# Substitutions in a minibinder against an Aureispira HPt domain

The starting design is an 85-residue minibinder that rests its second and third helices against the target, an HPt domain-containing protein from Aureispira.

Starting design: DLEEMLEIIKEALETLNQLPPDAEFKDIKIDILDDLEDIVKEAMEKKRKGIPTSEKALKTQHKFLKYKLQHAKEMLEEWRREKNN

Target: MKLILDLTFIKSVCHDDQDFINEVLDTFLIEMPKDIAQMNQAVTDQDVVIIGRMAHKIKSTLQTLGLFELKELALQIEQLAKVVPPDLSILTLSKEFIKHMDGVYPNAKKLIC

Predicted complex (target, then binder):
């Protein structure tokens, strides 16, 4: 699982605005743990609807930051959340995803300059 | 704020309408459309309990979308120059 951010897209969009790039990274470091905690609580509650909404929200951020392998995993979780009746493998996949995310934050912090 | 959200949605739709169907615009179109979907879903969740994004984070998200719209306009201007040559 690749846990290193790829800032190619953000830099192509924001050019030399390093202060704003830092703002995006700071926002990620503050907000993503909160989103992951909500997803983790939904896994504990077996609330497939909330798992899917959190996966969708998190997926967008991961794509923006070039964390494409994690984004594909979040997409799989989102797709499983739409299956009727619920496939409980979503709980296992979501726990695995949440565990991987712990490794991302140090890598994001290193990019703030 | 609903007024600020409507303004950025309108600006995004106007920008998307200007972009040609050429393959080099496909990714930026999808990215802008994903941002619009996120904005709408976030607004819907404010009516329901329990997955709020902070006001600061929403402002960052909207500012980033404005950067993406400007980037798309720059791509369009470059495309037009190449087309004329």
């Amino acid at each position: 699982m690749k846990l290193i951010l790829d800032l190619t897209f953000i830099k192509s969009v924001c050019h030399d605005d390093q202060d704003f790039i830092n703002e995006v990274l700071d926002t990620f470091l503050i907000e993503m743990p909160k989103d992951i905690a909500q997803m983790n609580q939904a896994v504990t509650d077996q609330d497939v609807v909330i798992i899917g909404r959190m996966a969708h929200k998190i997926k967008s951020t991961l794509q923006t930051l070039g964390l494409f392998e994690l984004k594909e995993l979040a997409l799989q979780i989102e797709q499983l959340a739409k299956v009727v009746p619920p496939d409980l493998s979503i709980l296992t996949l979501s726990k695995e995803f949440i565990k991987h995310m712990d490794g991302v934050y140090p890598n994001a912090k290193k990019l703030i300059c | 704020d609903l007024e600020e959200m409507l303004e950025i949605i309108k600006e995004a739709l106007e920008t998307l309408n200007q972009l040609p169907p050429d393959a080099e615009f496909k990714d930026i179109k999808i990215d802008i459309l994903d941002d619009l979907e996120d904005i709408v879903k976030e607004a819907m969740e404010k009516k329901r309990k329990g997955i709020p994004t902070s006001e600061k984070a929403l402002k960052t998200q909207h500012k980033f979308l404005k950067y993406k719209l400007q980037h798309a306009k720059e791509m369009l201007e470059e495309w037009r120059r190449e087309k004329n040559n």

On helix 3, binder Phe64 and Tyr67 cover a largely nonpolar patch that includes target Val13, Cys14 and Phe20. On helix 2, binder Asp38 hydrogen-bonds to target His56 and Ser60, while the loop between these helices reaches target Glu31 and Lys57. All structures and binding effects here are computed, not measured. Each mutant is made from and compared with the current lead, the best design so far.

## 1. E37D+K63E

Problem: Is E37D+K63E something I'd regret ordering?

Solution: Probably; predicted binding gets far worse. On helix 2, binder Asp37 gains a hydrogen bond to target His56, which Glu37 only grazes. On helix 3, Glu63 lies against target Phe20 as the lysine does. However, the binder shifts, and its Thr60 loses a hydrogen bond to target Glu23. Repulsion between Glu63 and that glutamate is plausible, though neither substitution is tested alone. The starting design remains the lead.

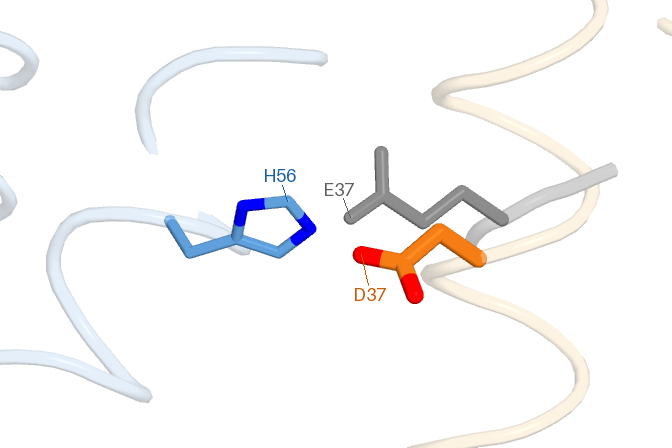
E37D beside target His56, with the old side chain gray, the new one orange and target residues blue. Here and below, any dashes link polar atoms that lie close in one sampled model; the text follows the consensus of the predictions, so the two can differ.

## 2. H71Y

Problem: How does H71Y rate as a modification?

Solution: Neutral for predicted binding, most likely. Binder His71, on helix 3, touches target Ser12 and Val13 and hydrogen-bonds to the Ser12 backbone. Tyrosine keeps the packing without the bond, which suggests that the bond is dispensable. The substitution is not kept.

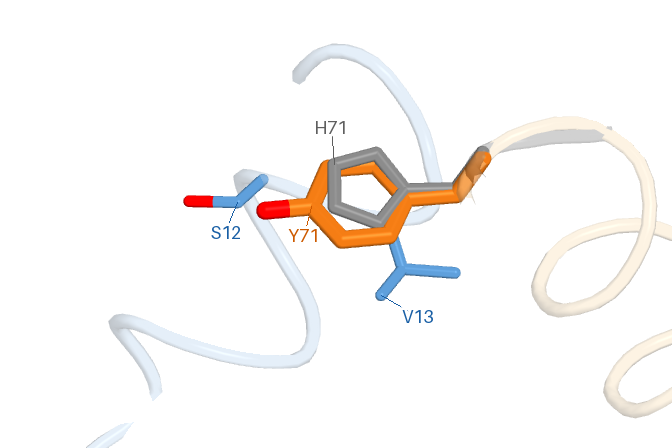
H71Y with target Ser12 and Val13.

## 3. G50A+K68E

Problem: With G50A+K68E, is predicted binding increased, decreased or unchanged?

Solution: Decreased, and sharply. In the current lead, loop residue Gly50 grazes target Gln38, and Lys68 on helix 3 leans on target Phe9. The mutant cannot be placed reliably, so its contacts are unknown. A carboxylate may suit this nonpolar surface poorly, or alanine may strain the loop. Both substitutions are dropped.

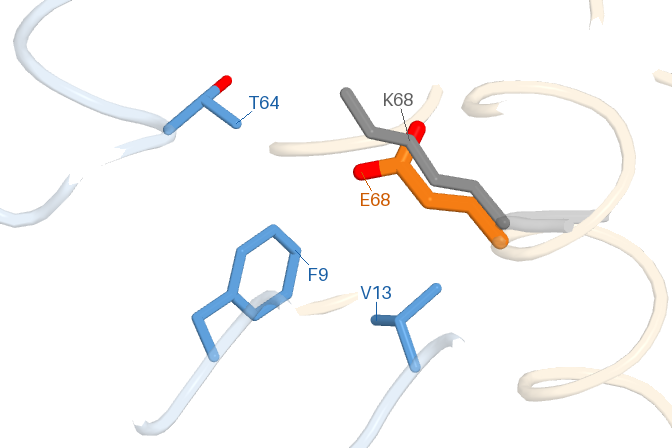
K68E with target Phe9, Val13 and Thr64.

## 4. I28T+I32S

Problem: If I28T+I32S were adopted, would it be worth keeping?

Solution: Yes, modelled binding improves. Neither helix 2 isoleucine makes a lasting target contact, and of their smaller, polar replacements only Thr28 brushes the target, at Gln63. The binder settles differently, however. Its Lys56 gains a salt bridge to target Asp26 and packing against Thr27 and Ile30, while binder Asp31 and Thr60 give up some packing. The benefit may therefore come indirectly, through repositioning. This mutant becomes the current lead.

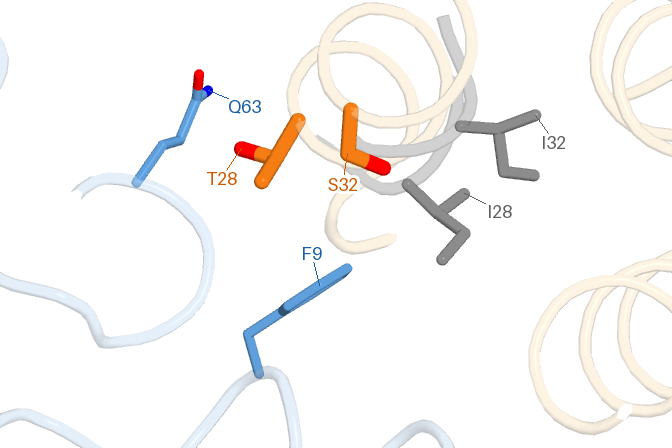
I28T+I32S with target Phe9 and Gln63, the old binder laid onto the new pose.

## 5. S54N+H71Q

Problem: Does S54N+H71Q help or hurt?

Solution: It hurts predicted binding badly. In the current lead, loop residue Ser54 hydrogen-bonds to target Glu31, and binder His71 rests on target Val13. No dependable arrangement emerges for the mutant. Since position 71 tolerates tyrosine, suspicion leans toward the loss of serine, but the pair cannot settle this. The lead stands.

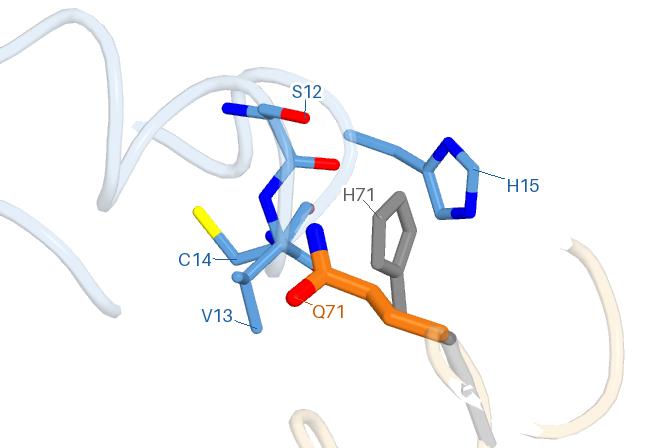
H71Q with target Ser12, Val13, Cys14 and His15, the mutant laid onto the earlier design's pose.

## 6. D31E

Problem: Is the design predicted to be a worse binder after D31E?

Solution: No, it is expected to bind about the same. Binder Asp31, on helix 2, has no persistent target partner in the current lead. Glutamate carries the same charge farther out and finds none either, so aspartate stays.

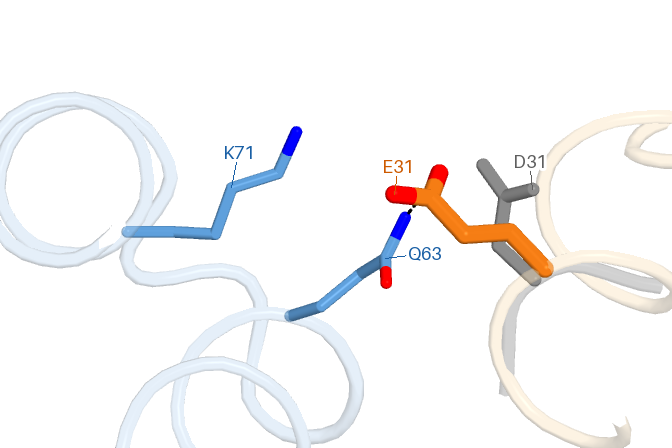
D31E with target Gln63 and Lys71.

## 7. K68M

Problem: Would I regret ordering K68M?

Solution: No, it greatly improves predicted binding. Binder Lys68 only skims target Val13, whereas Met68 packs against it, although binder Phe64 loses contact with target Ile10. Methionine is long and flexible like lysine, but uncharged. This spot probably prefers a nonpolar side chain, a reading that also fits the poor showing of the mutant carrying Glu68. K68M joins the current lead.

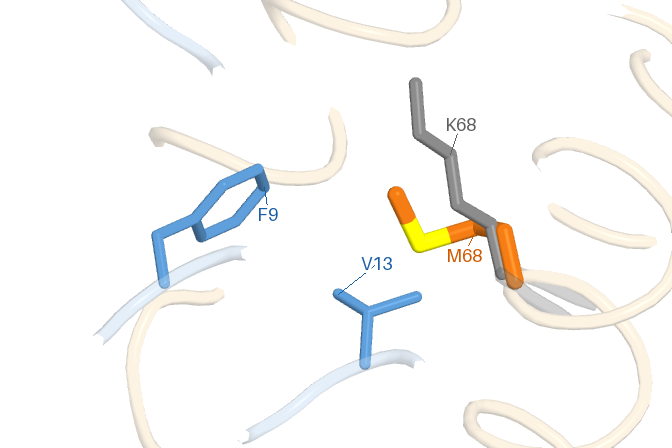
K68M with target Phe9 and Val13.

## 8. A57G

Problem: How would you rate A57G?

Solution: Most likely neutral, by the prediction. Binder Ala57, on helix 3, sits against target Glu31, while glycine makes only glancing contact with target Thr27 and Glu31. The methyl group apparently contributes little. The lead keeps alanine.

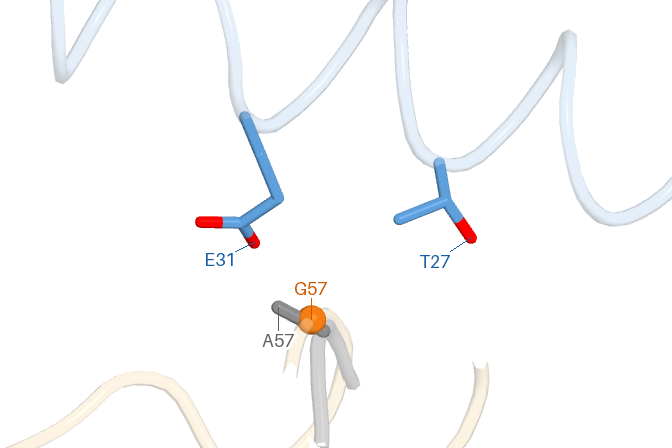
A57G with target Thr27 and Glu31.

## 9. F64A

Problem: Does F64A leave computed binding increased, decreased or unchanged?

Solution: Decreased. From the middle of helix 3, binder Phe64 reaches target Val13, Phe20 and Thr64, but alanine reaches only Phe20. The large ring probably fills nonpolar space that a methyl group leaves open. Phenylalanine is retained.

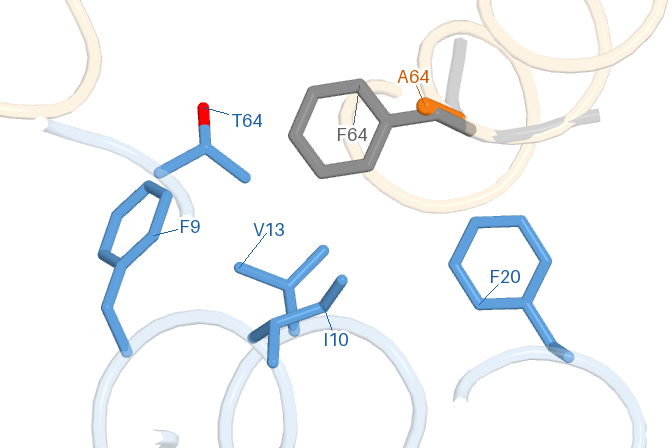
F64A with target Phe9, Ile10, Val13, Phe20 and Thr64.

## 10. T60S+K63Q

Problem: Would T60S+K63Q be worth keeping?

Solution: Not especially; predicted binding barely changes. Binder Thr60 hydrogen-bonds to target Glu23 and Thr27 and lies against Val24 and Thr27, whereas serine keeps only the Thr27 packing. Binder Gln63 still meets target Phe20 but lacks lysine's salt bridge to Glu23. Binder Lys56 now pairs with that glutamate, which may compensate. Neither substitution is carried forward.

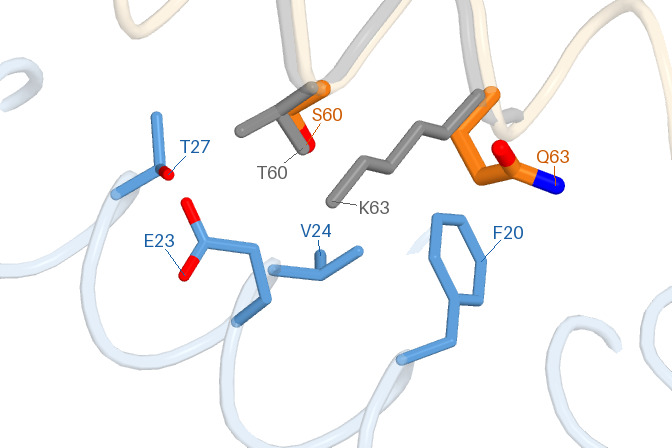
T60S+K63Q with target Phe20, Glu23, Val24 and Thr27.

## 11. T53V+H71N

Problem: Does T53V+H71N help or hurt?

Solution: It helps predicted binding. Binder loop position 53 has no stable target contact as either threonine or valine. Binder Asn71 stays against target Val13 but lacks the hydrogen bond that His71 makes to the Ser12 backbone, and binder Phe64 slips off target Val13. These contacts do not explain the gain, and neither substitution can take sole credit. Both enter the current lead.

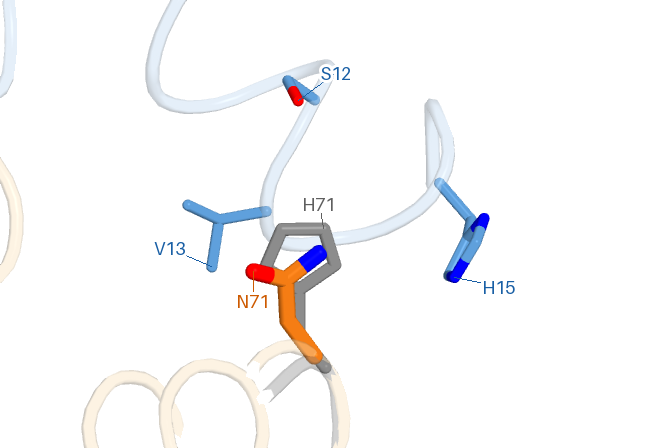
H71N with target Ser12, Val13 and His15.

## 12. A57L

Problem: Is A57L expected to bind worse than the current lead?

Solution: No, its modelled binding is about the same. Binder Leu57 keeps alanine's contact with target Glu31 and adds one with Thr27. Taken with the glycine mutant, this suggests that size matters little here. Alanine stays.

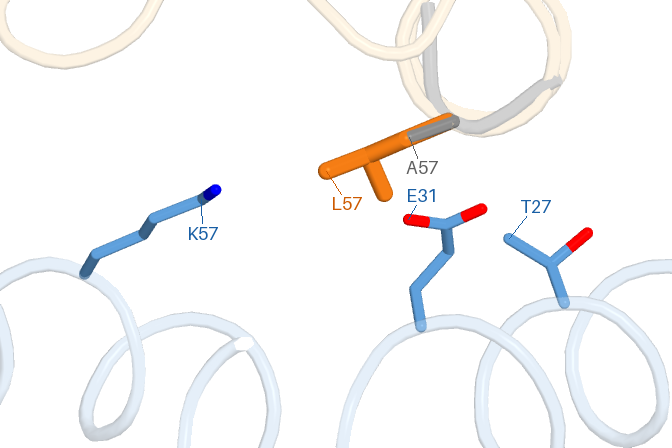
A57L with target Thr27, Glu31 and Lys57.

## 13. T60V+N71D

Problem: Is T60V+N71D an order I'd regret?

Solution: Not really; predicted binding is essentially unchanged. Binder Val60, shaped like threonine but without its hydroxyl, loses the hydrogen bonds yet nestles against target Glu23, Val24 and Thr27. Binder Asp71 trades asparagine's packing on target Val13 for faint contact with Ser12, Val13 and His15. As with serine, the hydrogen bonds at position 60 seem optional. The lead is unaltered.

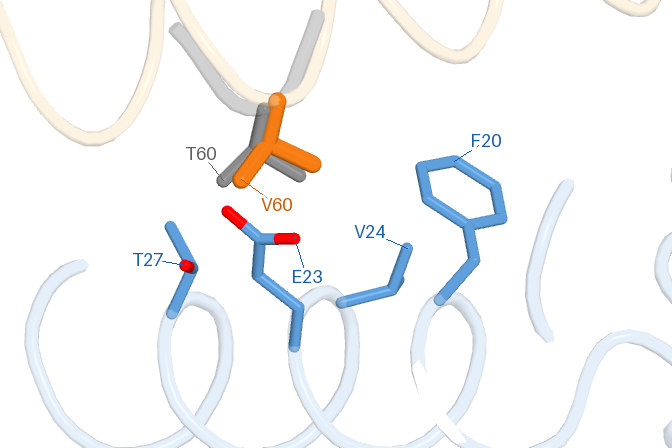
T60V with target Phe20, Glu23, Val24 and Thr27.

## 14. Y67F

Problem: What rating does Y67F earn?

Solution: Neutral in the prediction, most likely. Removing the hydroxyl from binder Tyr67 costs a hydrogen bond to target Asp17, but the ring still covers Cys14, Asp17 and Phe20. Binder Phe64 also regains target Val13. The ring's packing appears sufficient without the bond. The lead retains tyrosine.

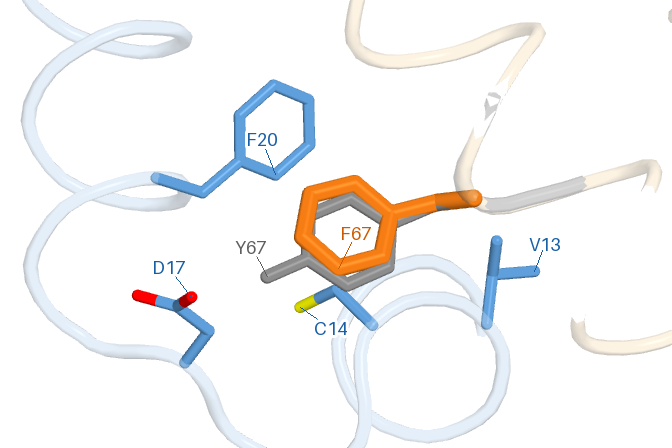
Y67F with target Val13, Cys14, Asp17 and Phe20.

## 15. E24G+N71M

Problem: Should predicted binding after E24G+N71M be classed as increased, decreased or unchanged?

Solution: Decreased. Binder Glu24, in a loop, lightly touches target Ser12. With glycine that touch disappears, and neighbouring binder Phe25 also leaves Ser12. Binder Met71 meets target Val13 as asparagine does, and binder Phe64 and Tyr67 even gain packing. A more flexible loop might outweigh those gains, though methionine could also be responsible. Both substitutions are discarded.

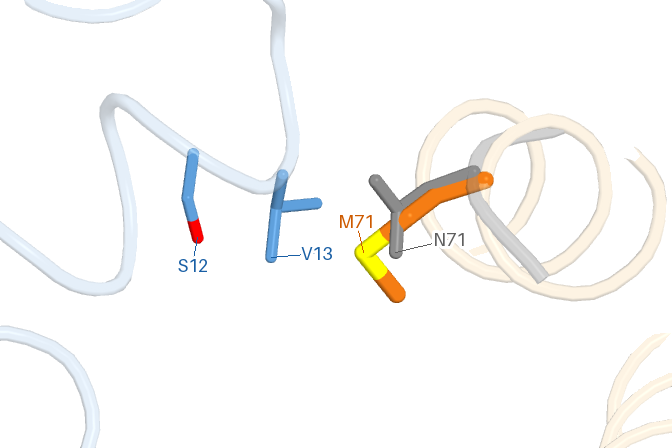
N71M with target Ser12 and Val13.

## 16. Y67F+E74H

Problem: If Y67F+E74H were adopted, would it earn its place?

Solution: Not especially; computed binding hardly moves. Binder Phe67 again keeps its packing without the bond to target Asp17. Farther along helix 3, His74 only grazes target His15, to which Glu74 hydrogen-bonds. Binder Phe64 regains target Val13 and binder Asn71 bonds to the backbone of target Ser12, perhaps offsetting the losses. The current lead stays.

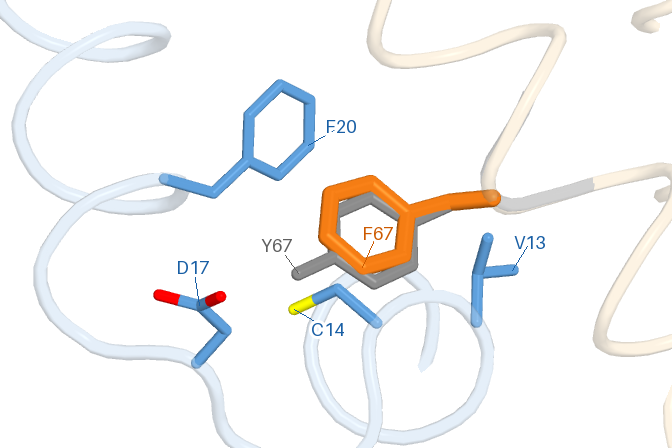
Y67F shown among target Val13, Cys14, Asp17 and Phe20.

## What this target wants from a binder

The best design overall is mutant 11, which carries I28T+I32S+T53V+K68M+H71N. It is predicted to bind far better than the start, and its interface is modelled with confidence.

Final design: DLEEMLEIIKEALETLNQLPPDAEFKDTKIDSLDDLEDIVKEAMEKKRKGIPVSEKALKTQHKFLKYMLQNAKEMLEEWRREKNN

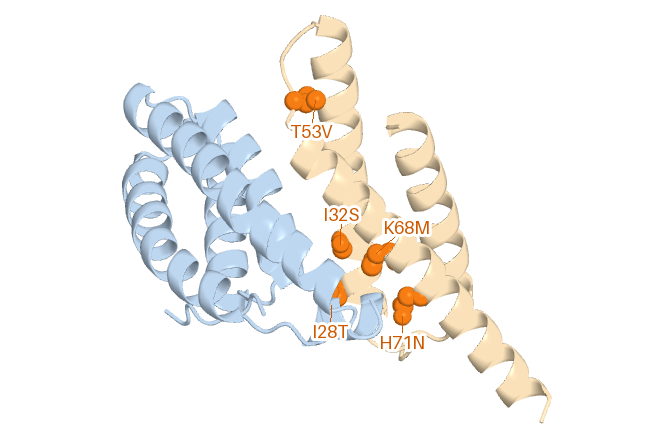
The final complex, with the target pale blue, the binder pale orange and side chains that differ from the start as orange spheres.

The predictions favor nonpolar packing from helix 3 onto the patch around target Val13 and Phe20. The clearest evidence is for methionine at binder position 68 and a bulky phenylalanine at 64, while either tyrosine or phenylalanine serves at 67. They also favor Thr28 with Ser32, and Val53 with Asn71, though each is supported only as a pair.

Polar contacts surround this core. Binder Asp35, Lys56 and Lys63 form salt bridges with target Lys59, Asp26 and Glu23 respectively, and binder Asp38 and Ser54 hydrogen-bond to target His56 and Glu31. None of these is tested alone. Binder positions 31, 57, 60 and 74 tolerate the replacements tried.

The predictions argue against shrinking binder Phe64 to alanine or placing a charge at 68. More tentatively, because each comes with a second substitution, they discourage glutamate at 63, asparagine at 54 and glycine at 24.